Editing a minibinder against a DUF3887 protein

The target was a DUF3887 domain-containing protein from Flavobacteriaceae, possibly just one domain of it: MTKHNYILLSLVFSLTYSCYAQKAKTESELKPNESKKTKLAIDTVAEIEKKLAYDFAYQTFTNCDTYEFPELTTENATQRLVKLWKTDKSKVIETCDSYNSAYGKLLEIKISEILTNKTGNKFFRYKATFSKTENIAEIRVYTNSENKFDGIIIFAKWIDKYSEYKEKTKSE

The starting design was a 73-residue minibinder: MISEEDIEEFLQEQLDKFKAELRKASPKEREELLDKFIDVVEDAIRKWEDKFDEPGDFGWIQAAIFKARDENE

Co-folded model of the target and the binder:
Amino acid sequence: MTKHNYILLSLVFSLTYSCYAQKAKTESELKPNESKKTKLAIDTVAEIEKKLAYDFAYQTFTNCDTYEFPELTTENATQRLVKLWKTDKSKVIETCDSYNSAYGKLLEIKISEILTNKTGNKFFRYKATFSKTENIAEIRVYTNSENKFDGIIIFAKWIDKYSEYKEKTKSE
Amino acid sequence: MISEEDIEEFLQEQLDKFKAELRKASPKEREELLDKFIDVVEDAIRKWEDKFDEPGDFGWIQAAIFKARDENE
């Protein structure tokens, strides 16, 4: 007897066209992709993965005043992110400058939650403190199923539950 | 709150509203407006990203909001 629940899930999420359809607006009836993210116990994630994600988050936003951003290659990041990182560097600088002007300098980040989805992506959520605000911010690092960086984003405020409102597929 | 097809339209509407309110605002009010509109757009981005499994490319709205604040005299 074998457990095969994950086989059904693999068949369902092999297409990520929901994100694509959001952008394209092709047929207003695209079915929602299953977007459920589940929490991983932080100590079950490999230490090297946690260190690399922490370093990427910290070096990106602590270096906003020097612009010495991490180097990304296809060895540690997806081709999509490498391309964005090279061609949109002025946007990263502008975002960094704007956040430092509004909220001050990054002081500390702390890993607070790691989520995963059915395709094996990981979502590292860091609480972040800045020198000129009392809010706890969030830095989020995305990796794909091969543990390559696929994104990084900052939010001005930490939210304990990620999209806890009643959506069609997230009901609780 | 945001359908998957409408988020970019929603974000653009918020940017336009922010710019309009900036024109009427005192210097003190501008920082409060910035915080308000950043909260609104980031909440929409979080809800969209929870619905989908991959990162979206929504950094343009944060940069545009900060740029509009800086360009307003």
């Amino acid at each position: 007897m074998t457990k095969h629940n994950y086989i059904l899930l693999s068949l369902v999420f092999s297409l990520t066209y929901s994100c694509y359809a959001q952008k394209a607006k092709t047929e207003s009836e695209l079915k929602p992709n299953e977007s459920k993210k589940t929490k991983l116990a932080i100590d079950t994630v490999a230490e090297i993965e946690k260190k690399l994600a922490y370093d990427f988050a910290y070096q990106t936003f602590t270096n906003c005043d020097t612009y010495e951003f991490p180097e990304l290659t296809t060895e540690n990041a997806t081709q999509r992110l490498v391309k964005l990182w090279k061609t949109d560097k002025s946007k990263v600088i502008e975002t960094c400058d704007s956040y430092n002007s509004a909220y001050g300098k990054l002081l500390e980040i702390k890993i607070s939650e790691i989520l995963t989805n059915k395709t094996g992506n990981k979502f590292f959520r860091y609480k972040a403190t800045f020198s000129k605000t009392e809010n706890i911010a969030e830095i989020r690092v995305y990796t794909n199923s091969e543990n390559k960086f696929d994104g990084i984003i900052i939010f001005a405020k930490w939210i304990d539950k990620y999209s806890e409102y009643k959506e069609k597929t997230k009901s609780e | 709150m945001i359908s998957e097809e409408d988020i970019e339209e929603f974000l653009q509407e918020q940017l336009d509203k922010f710019k309009a309110e900036l024109r009427k605002a005192s210097p003190k009010e501008r920082e409060e407006l910035l915080d308000k509109f950043i909260d609104v757009v980031e909440d929409a981005i979080r809800k969209w990203e929870d619905k989908f499994d991959e990162p979206g490319d929504f950094g343009w709205i944060q940069a545009a909001i900060f740029k509009a604040r800086d360009e307003n005299e």

The site combined target strands bearing R140, Y142 and F155, a helix bearing S98, Y99, A102 and Y103, and loops including K37, K157 and Y162. The binder's second helix lay against the strands and loops, and its third met the target helix. All structures and outcomes here were computed, and none came from an assay. Each variant was compared with the baseline, the best design up to that point.

1. The first variant changed K to F at position 47, in helix 2, and K to Y at position 67, in helix 3. Predicted binding was reduced. K47 had rested against target Y165, whereas F47 found no lasting partner. Y67 packed against target E94, which the lysine had only grazed. Both edits removed a positive charge, and either could have been responsible.

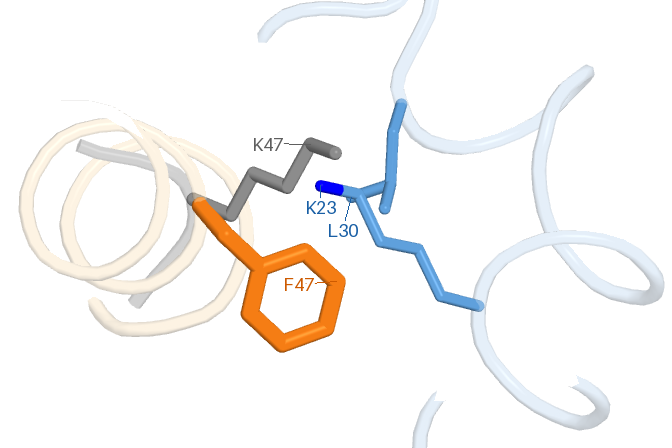
K to F at position 47 near target K23 and L30, with the old binder overlaid on the new pose, the old side chain gray, the new one orange and target residues blue. Each close-up shows one of several predicted models, with close polar atoms joined by dashes; the text goes by what most predictions agree on, which may be fewer bonds.

2. E to A at position 5, in helix 1, left predicted binding essentially unchanged. Neither side chain made a steady contact with the target, so the lost charge probably had little role there.

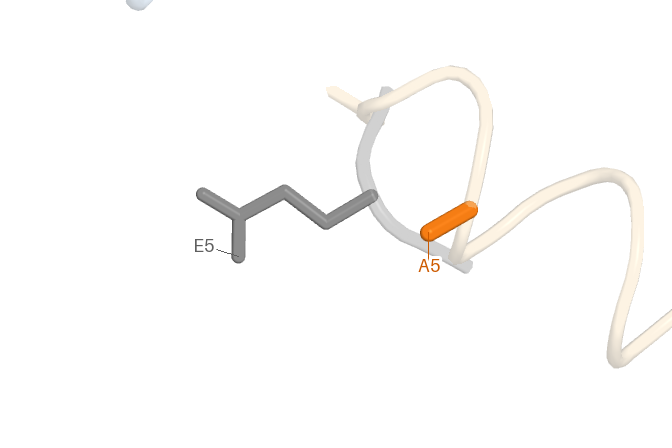
E to A at position 5, with the old binder overlaid and no target residue close enough to draw.

3. Two helix 2 edits, D to E at position 35 and E to Q at position 42, scored about level with the baseline. E35 formed a new salt bridge to target K157. Q42 kept the packing on target F155 and the hydrogen bond to the A156 backbone, stopped packing on A156, and added a bond to the K157 backbone. The extra polar contacts brought no net gain.

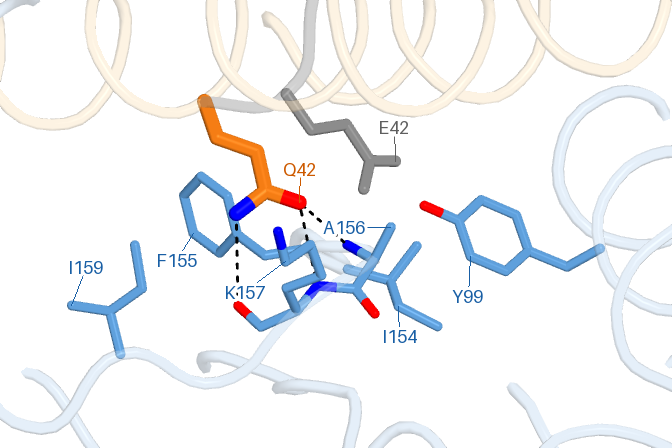
E to Q at position 42, with target F155, A156 and K157.

4. With K to L at position 51, in helix 2, and D to G at position 53, in the following loop, predicted binding was little changed. L51 made a backbone hydrogen bond to target S35. G53 kept the backbone bond to target N121 and replaced packing on N117 with another such bond, suggesting that the main chain mattered most here. Elsewhere, the binder traded two backbone bonds to target K37 for a salt bridge from D50.

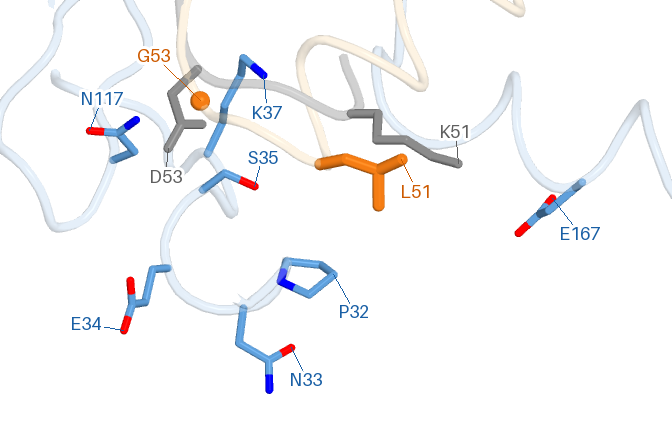
K to L at position 51 and D to G at position 53, with target S35, K37 and N117.

5. Changing D to N at position 6, in helix 1, and R to I at position 46, in helix 2, gave a variant inferior by the score. Position 6 had no steady contact either way. I46 still packed on target F155 and I159, but could not supply the arginine's hydrogen bond to the K157 backbone. That loss may have outweighed any relief from removing a positive charge near target R140.

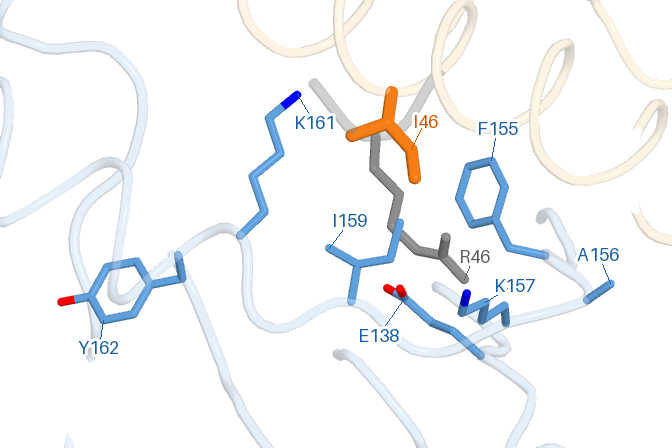
R to I at position 46, with target F155, K157 and I159.

6. F to R at position 52, at the end of helix 2, made no appreciable difference to predicted binding. Packing on target Q22 disappeared, while the backbone hydrogen bond to target K37 survived. The aromatic ring appeared dispensable.

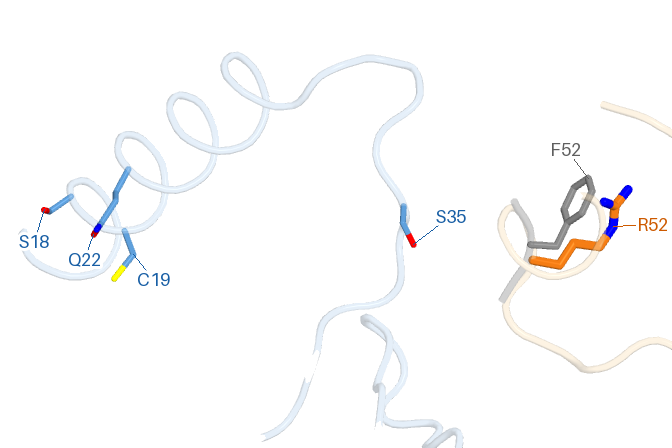
F to R at position 52, with target Q22 and S35.

7. After D to E at position 50, in helix 2, predicted binding held about steady. The longer acid still lay against target Y162 and also reached Y165, but the broader contact did not displace the starting design as baseline.

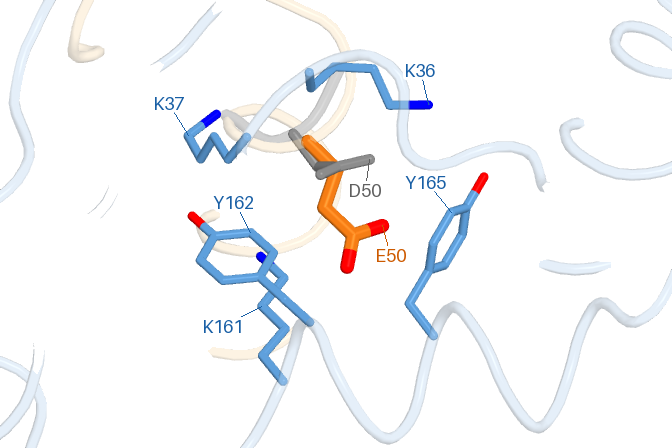
D to E at position 50, with the old binder overlaid, near target K37, Y162 and Y165.

8. The next variant combined V to I at position 40, in helix 2, with F to Y at position 66, in helix 3. It was superior by the score and became the baseline. Y66 kept the ring's packing on target S98, Y99, A102 and Y103 and added a hydrogen bond to Y103, although binder Q62 lost its bond to Y99. A hydroxyl plausibly suited this partly polar patch. Position 40 had no steady target contact, but an indirect contribution from I40 could not be excluded.

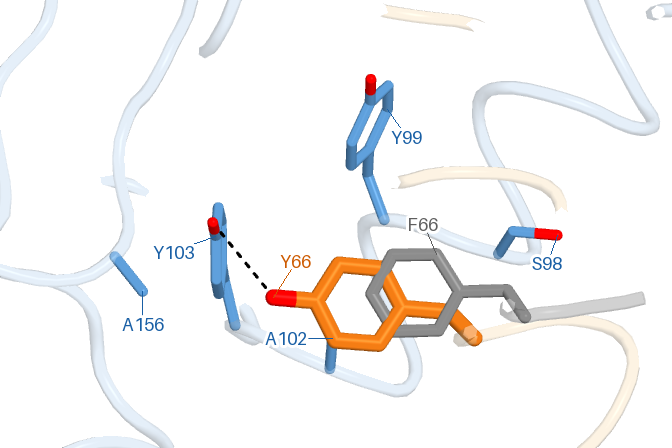
F to Y at position 66, with target S98, Y99, A102 and Y103.

9. E to N at position 54, in the loop before helix 3, reduced predicted binding. The glutamate had no lasting partner, whereas N54 packed on target R80 and hydrogen-bonded to the D150 backbone. As the pose shifted, other contacts formed, but binder E49 and D53 lost their backbone bonds to target K37 and N121, respectively. The new contacts may have come at the expense of the surrounding fit.

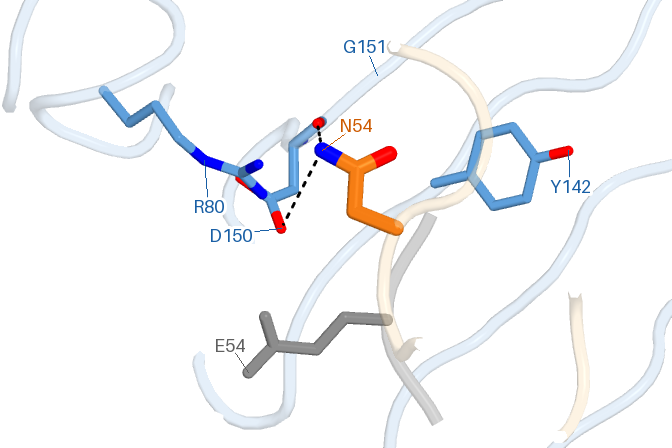
E to N at position 54, with the old binder overlaid, near target R80 and D150.

10. In helix 3, Y to F at position 66 and D to P at position 70 produced a design inferior by the score. F66 lost both packing and hydrogen bonding with target Y103, and P70 lost the aspartate's bond to target S101. Proline also lacks the backbone NH that helps hold a helix together, so this pair did not isolate the value of the tyrosine.

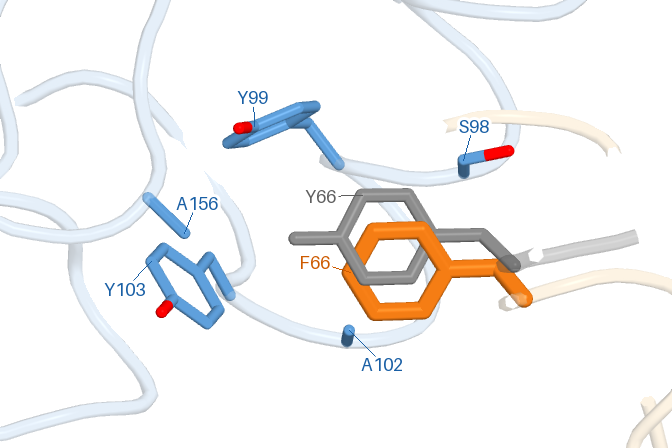
Y to F at position 66, with target Y99, A102 and Y103.

11. Predicted binding was sharply reduced by R to S at position 46, in helix 2, together with Y to R at position 66, in helix 3. No reliable pose emerged, so the new contacts were unknown. Serine was probably too short to cover target F155 and I159, and a flexible, charged arginine was probably a poor substitute for the ring against target Y99 and Y103. Their separate effects remained unresolved.

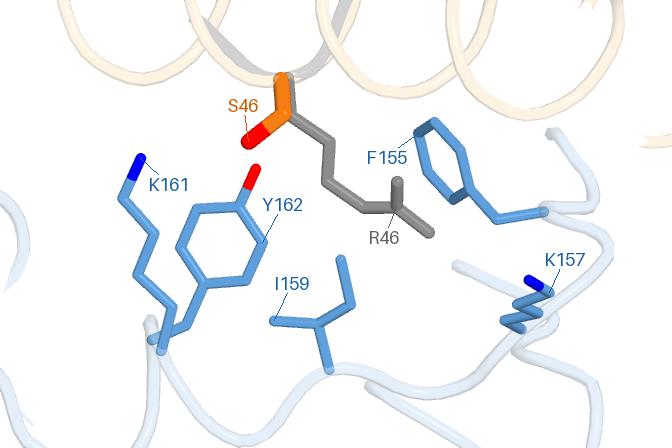
R to S at position 46, laid onto the earlier pose, with target F155, K157 and I159.

12. Helix 1 received I to F at position 7 and Q to K at position 12, and predicted binding stayed much the same. Neither position engaged the target steadily before or after, which likely explained the tolerance for added bulk and charge.

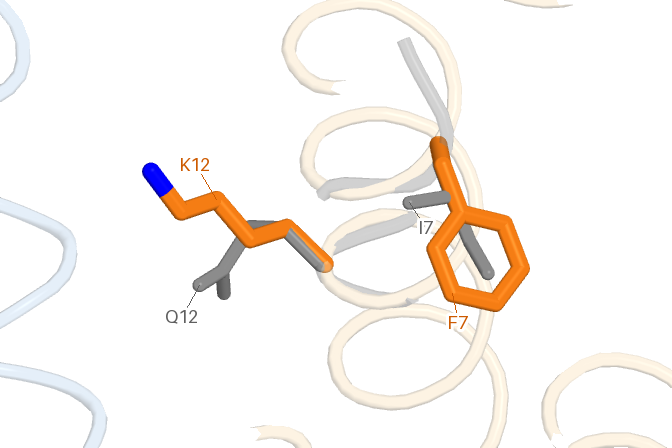
I to F at position 7 and Q to K at position 12, with the old binder overlaid and no target residue close enough to draw.

13. D to E at position 53, in the loop, came with Q to E at position 62, in helix 3. Predicted binding was reduced. E53 packed on target T119 and kept its backbone bond to N121, but lost the one to N117. Q62 had hydrogen-bonded to the target I154 backbone, whereas E62 only brushed that area. Glutamate lacks glutamine's hydrogen bond donor, a possible cause, though the loop edit could also have contributed.

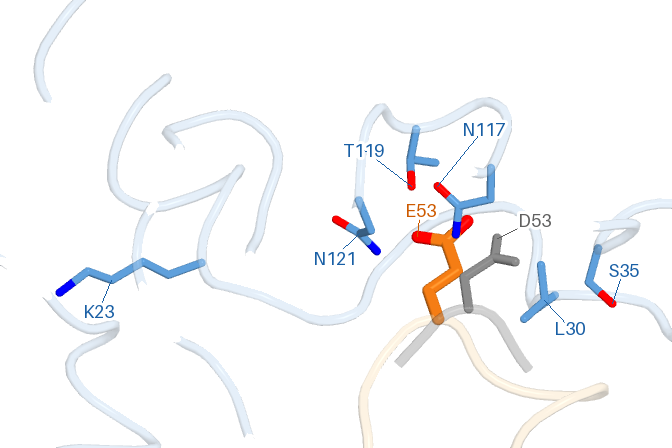
D to E at position 53, with target N117, T119 and N121.

14. A single edit in helix 2, K to G at position 51, proved inferior by the score. The lysine had only skimmed target S35, and the glycine was just as loosely placed along target residues 31 to 35. The contacts did not explain the drop. Since leucine had been tolerated, glycine's tendency to loosen helices was one possibility.

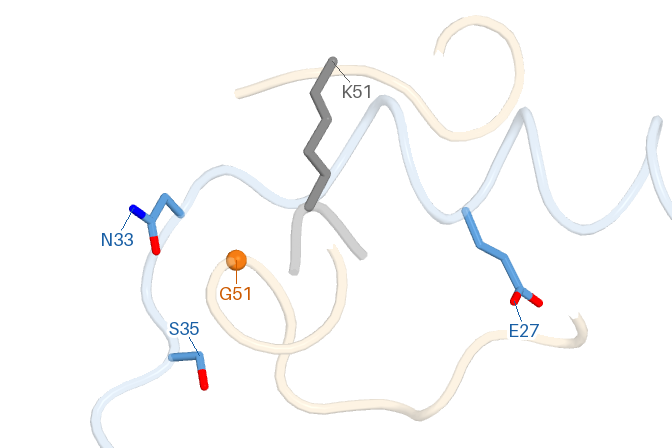
K to G at position 51, with target E27, N33 and S35.

15. E to D at position 42, in helix 2, improved predicted binding, and D42 was carried forward. It kept the packing on target F155 and the bond to the A156 backbone, while no longer packing on A156. In the shifted pose, binder D53 gained a hydrogen bond to target S35 and binder D57 settled against target L84. The shorter side chain may have let the whole binder seat better.

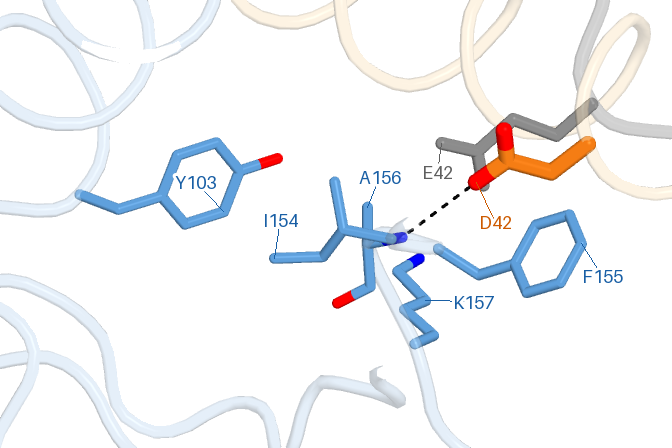
E to D at position 42, with target F155, A156 and K157.

16. Pairing E to D at position 8, in helix 1, with K to E at position 67, in helix 3, gave a variant far inferior by the score. Position 8 lost only a glancing contact with target K23. K67 had lain against target E94, but E67 merely grazed S98, and the binder's recent contacts with target S35 and L84 vanished. Repulsion between E67 and target E94 was a plausible cause, though it was not tested alone.

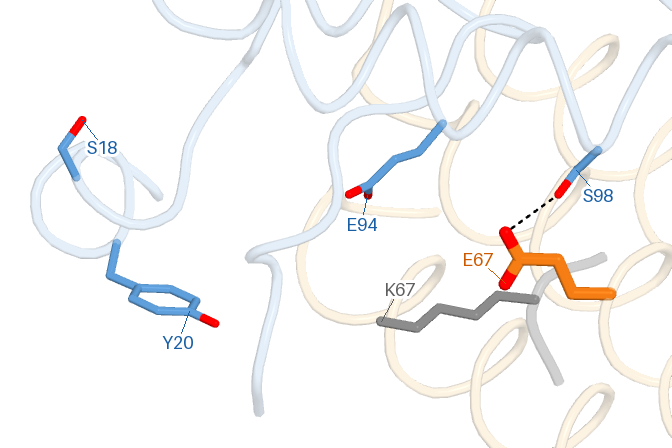
K to E at position 67, with target E94 and S98.

17. For E to D at position 49 and K to F at position 51, both in helix 2, predicted binding was roughly unchanged. D49 lost the salt bridge to target R140, but kept its hydrogen bonds to K37 and Y142 and packed on Y142. F51 gave up the lysine's faint contacts with target residues 33 to 35. The salt bridge seemed expendable in this combination.

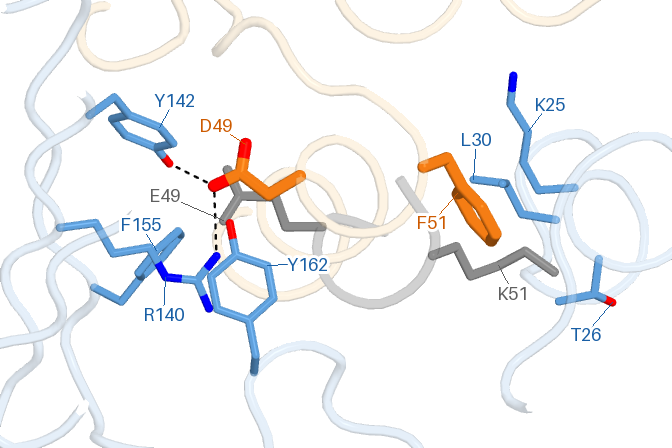
E to D at position 49 and K to F at position 51, with target L30, R140 and Y142.

18. D to G at position 53, in the loop, and G to S at position 59, in helix 3, made a variant superior by the score, and both were kept. G53 gave up the aspartate's hydrogen bonds to target S35 and N117 but bonded to N117 and N121 through its backbone. Binder D50 gained a backbone bond to S35 and a salt bridge to target K37. S59 lightly touched target T95 and Y99, and might have steadied the helix relative to glycine. G53 had brought no gain alongside L51 earlier, so the benefit could have come from S59, the pairing or the newer baseline.

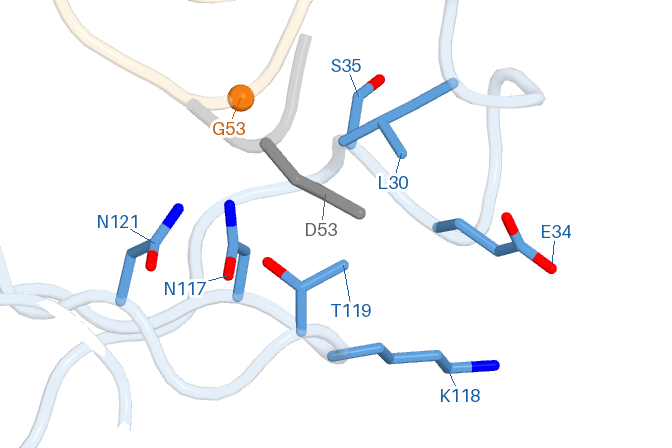
D to G at position 53, with target S35, N117 and N121.

The best design overall carried I40, D42, G53, S59 and Y66. It was far superior to the start by the score, with a confidently predicted interface: MISEEDIEEFLQEQLDKFKAELRKASPKEREELLDKFIDIVDDAIRKWEDKFGEPGDFSWIQAAIYKARDENE

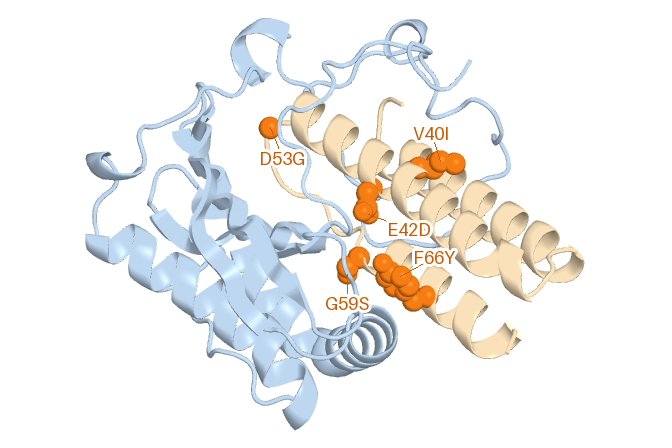
The final complex, with the target pale blue, the binder pale orange and side chains that differ from the start as orange spheres.

The predictions favored a binder that covered target F155 while hydrogen-bonding to the backbone beside it. That meant a short acid at binder position 42, hydrophobic I45, and R46, which combined a long packing surface with a donor. In helix 3, they favored tyrosine at 66 against target Y99, A102 and Y103, a donor-bearing amide at 62 for the target I154 backbone, and lysine at 67 opposite target E94.

Around these, the final model paired binder D35 and D39 with target K157, D50 with K37, and D57 with K91, while binder K47 rested on target Y165 and D70 bonded to target S101. Position 49 accepted either acid beside target Y142. Glycine at 53, adopted together with serine at 59, held target N117 and N121 by backbone alone. The tested helix 1 positions 5, 7 and 12 were tolerant, as was 52.

The predictions disfavored glycine at 51 and asparagine at 54. With less certainty, because the edits came in pairs, they also argued against replacing R46 or Y66, aromatics at 47 and 67, acids at 62 and 67, and proline at 70.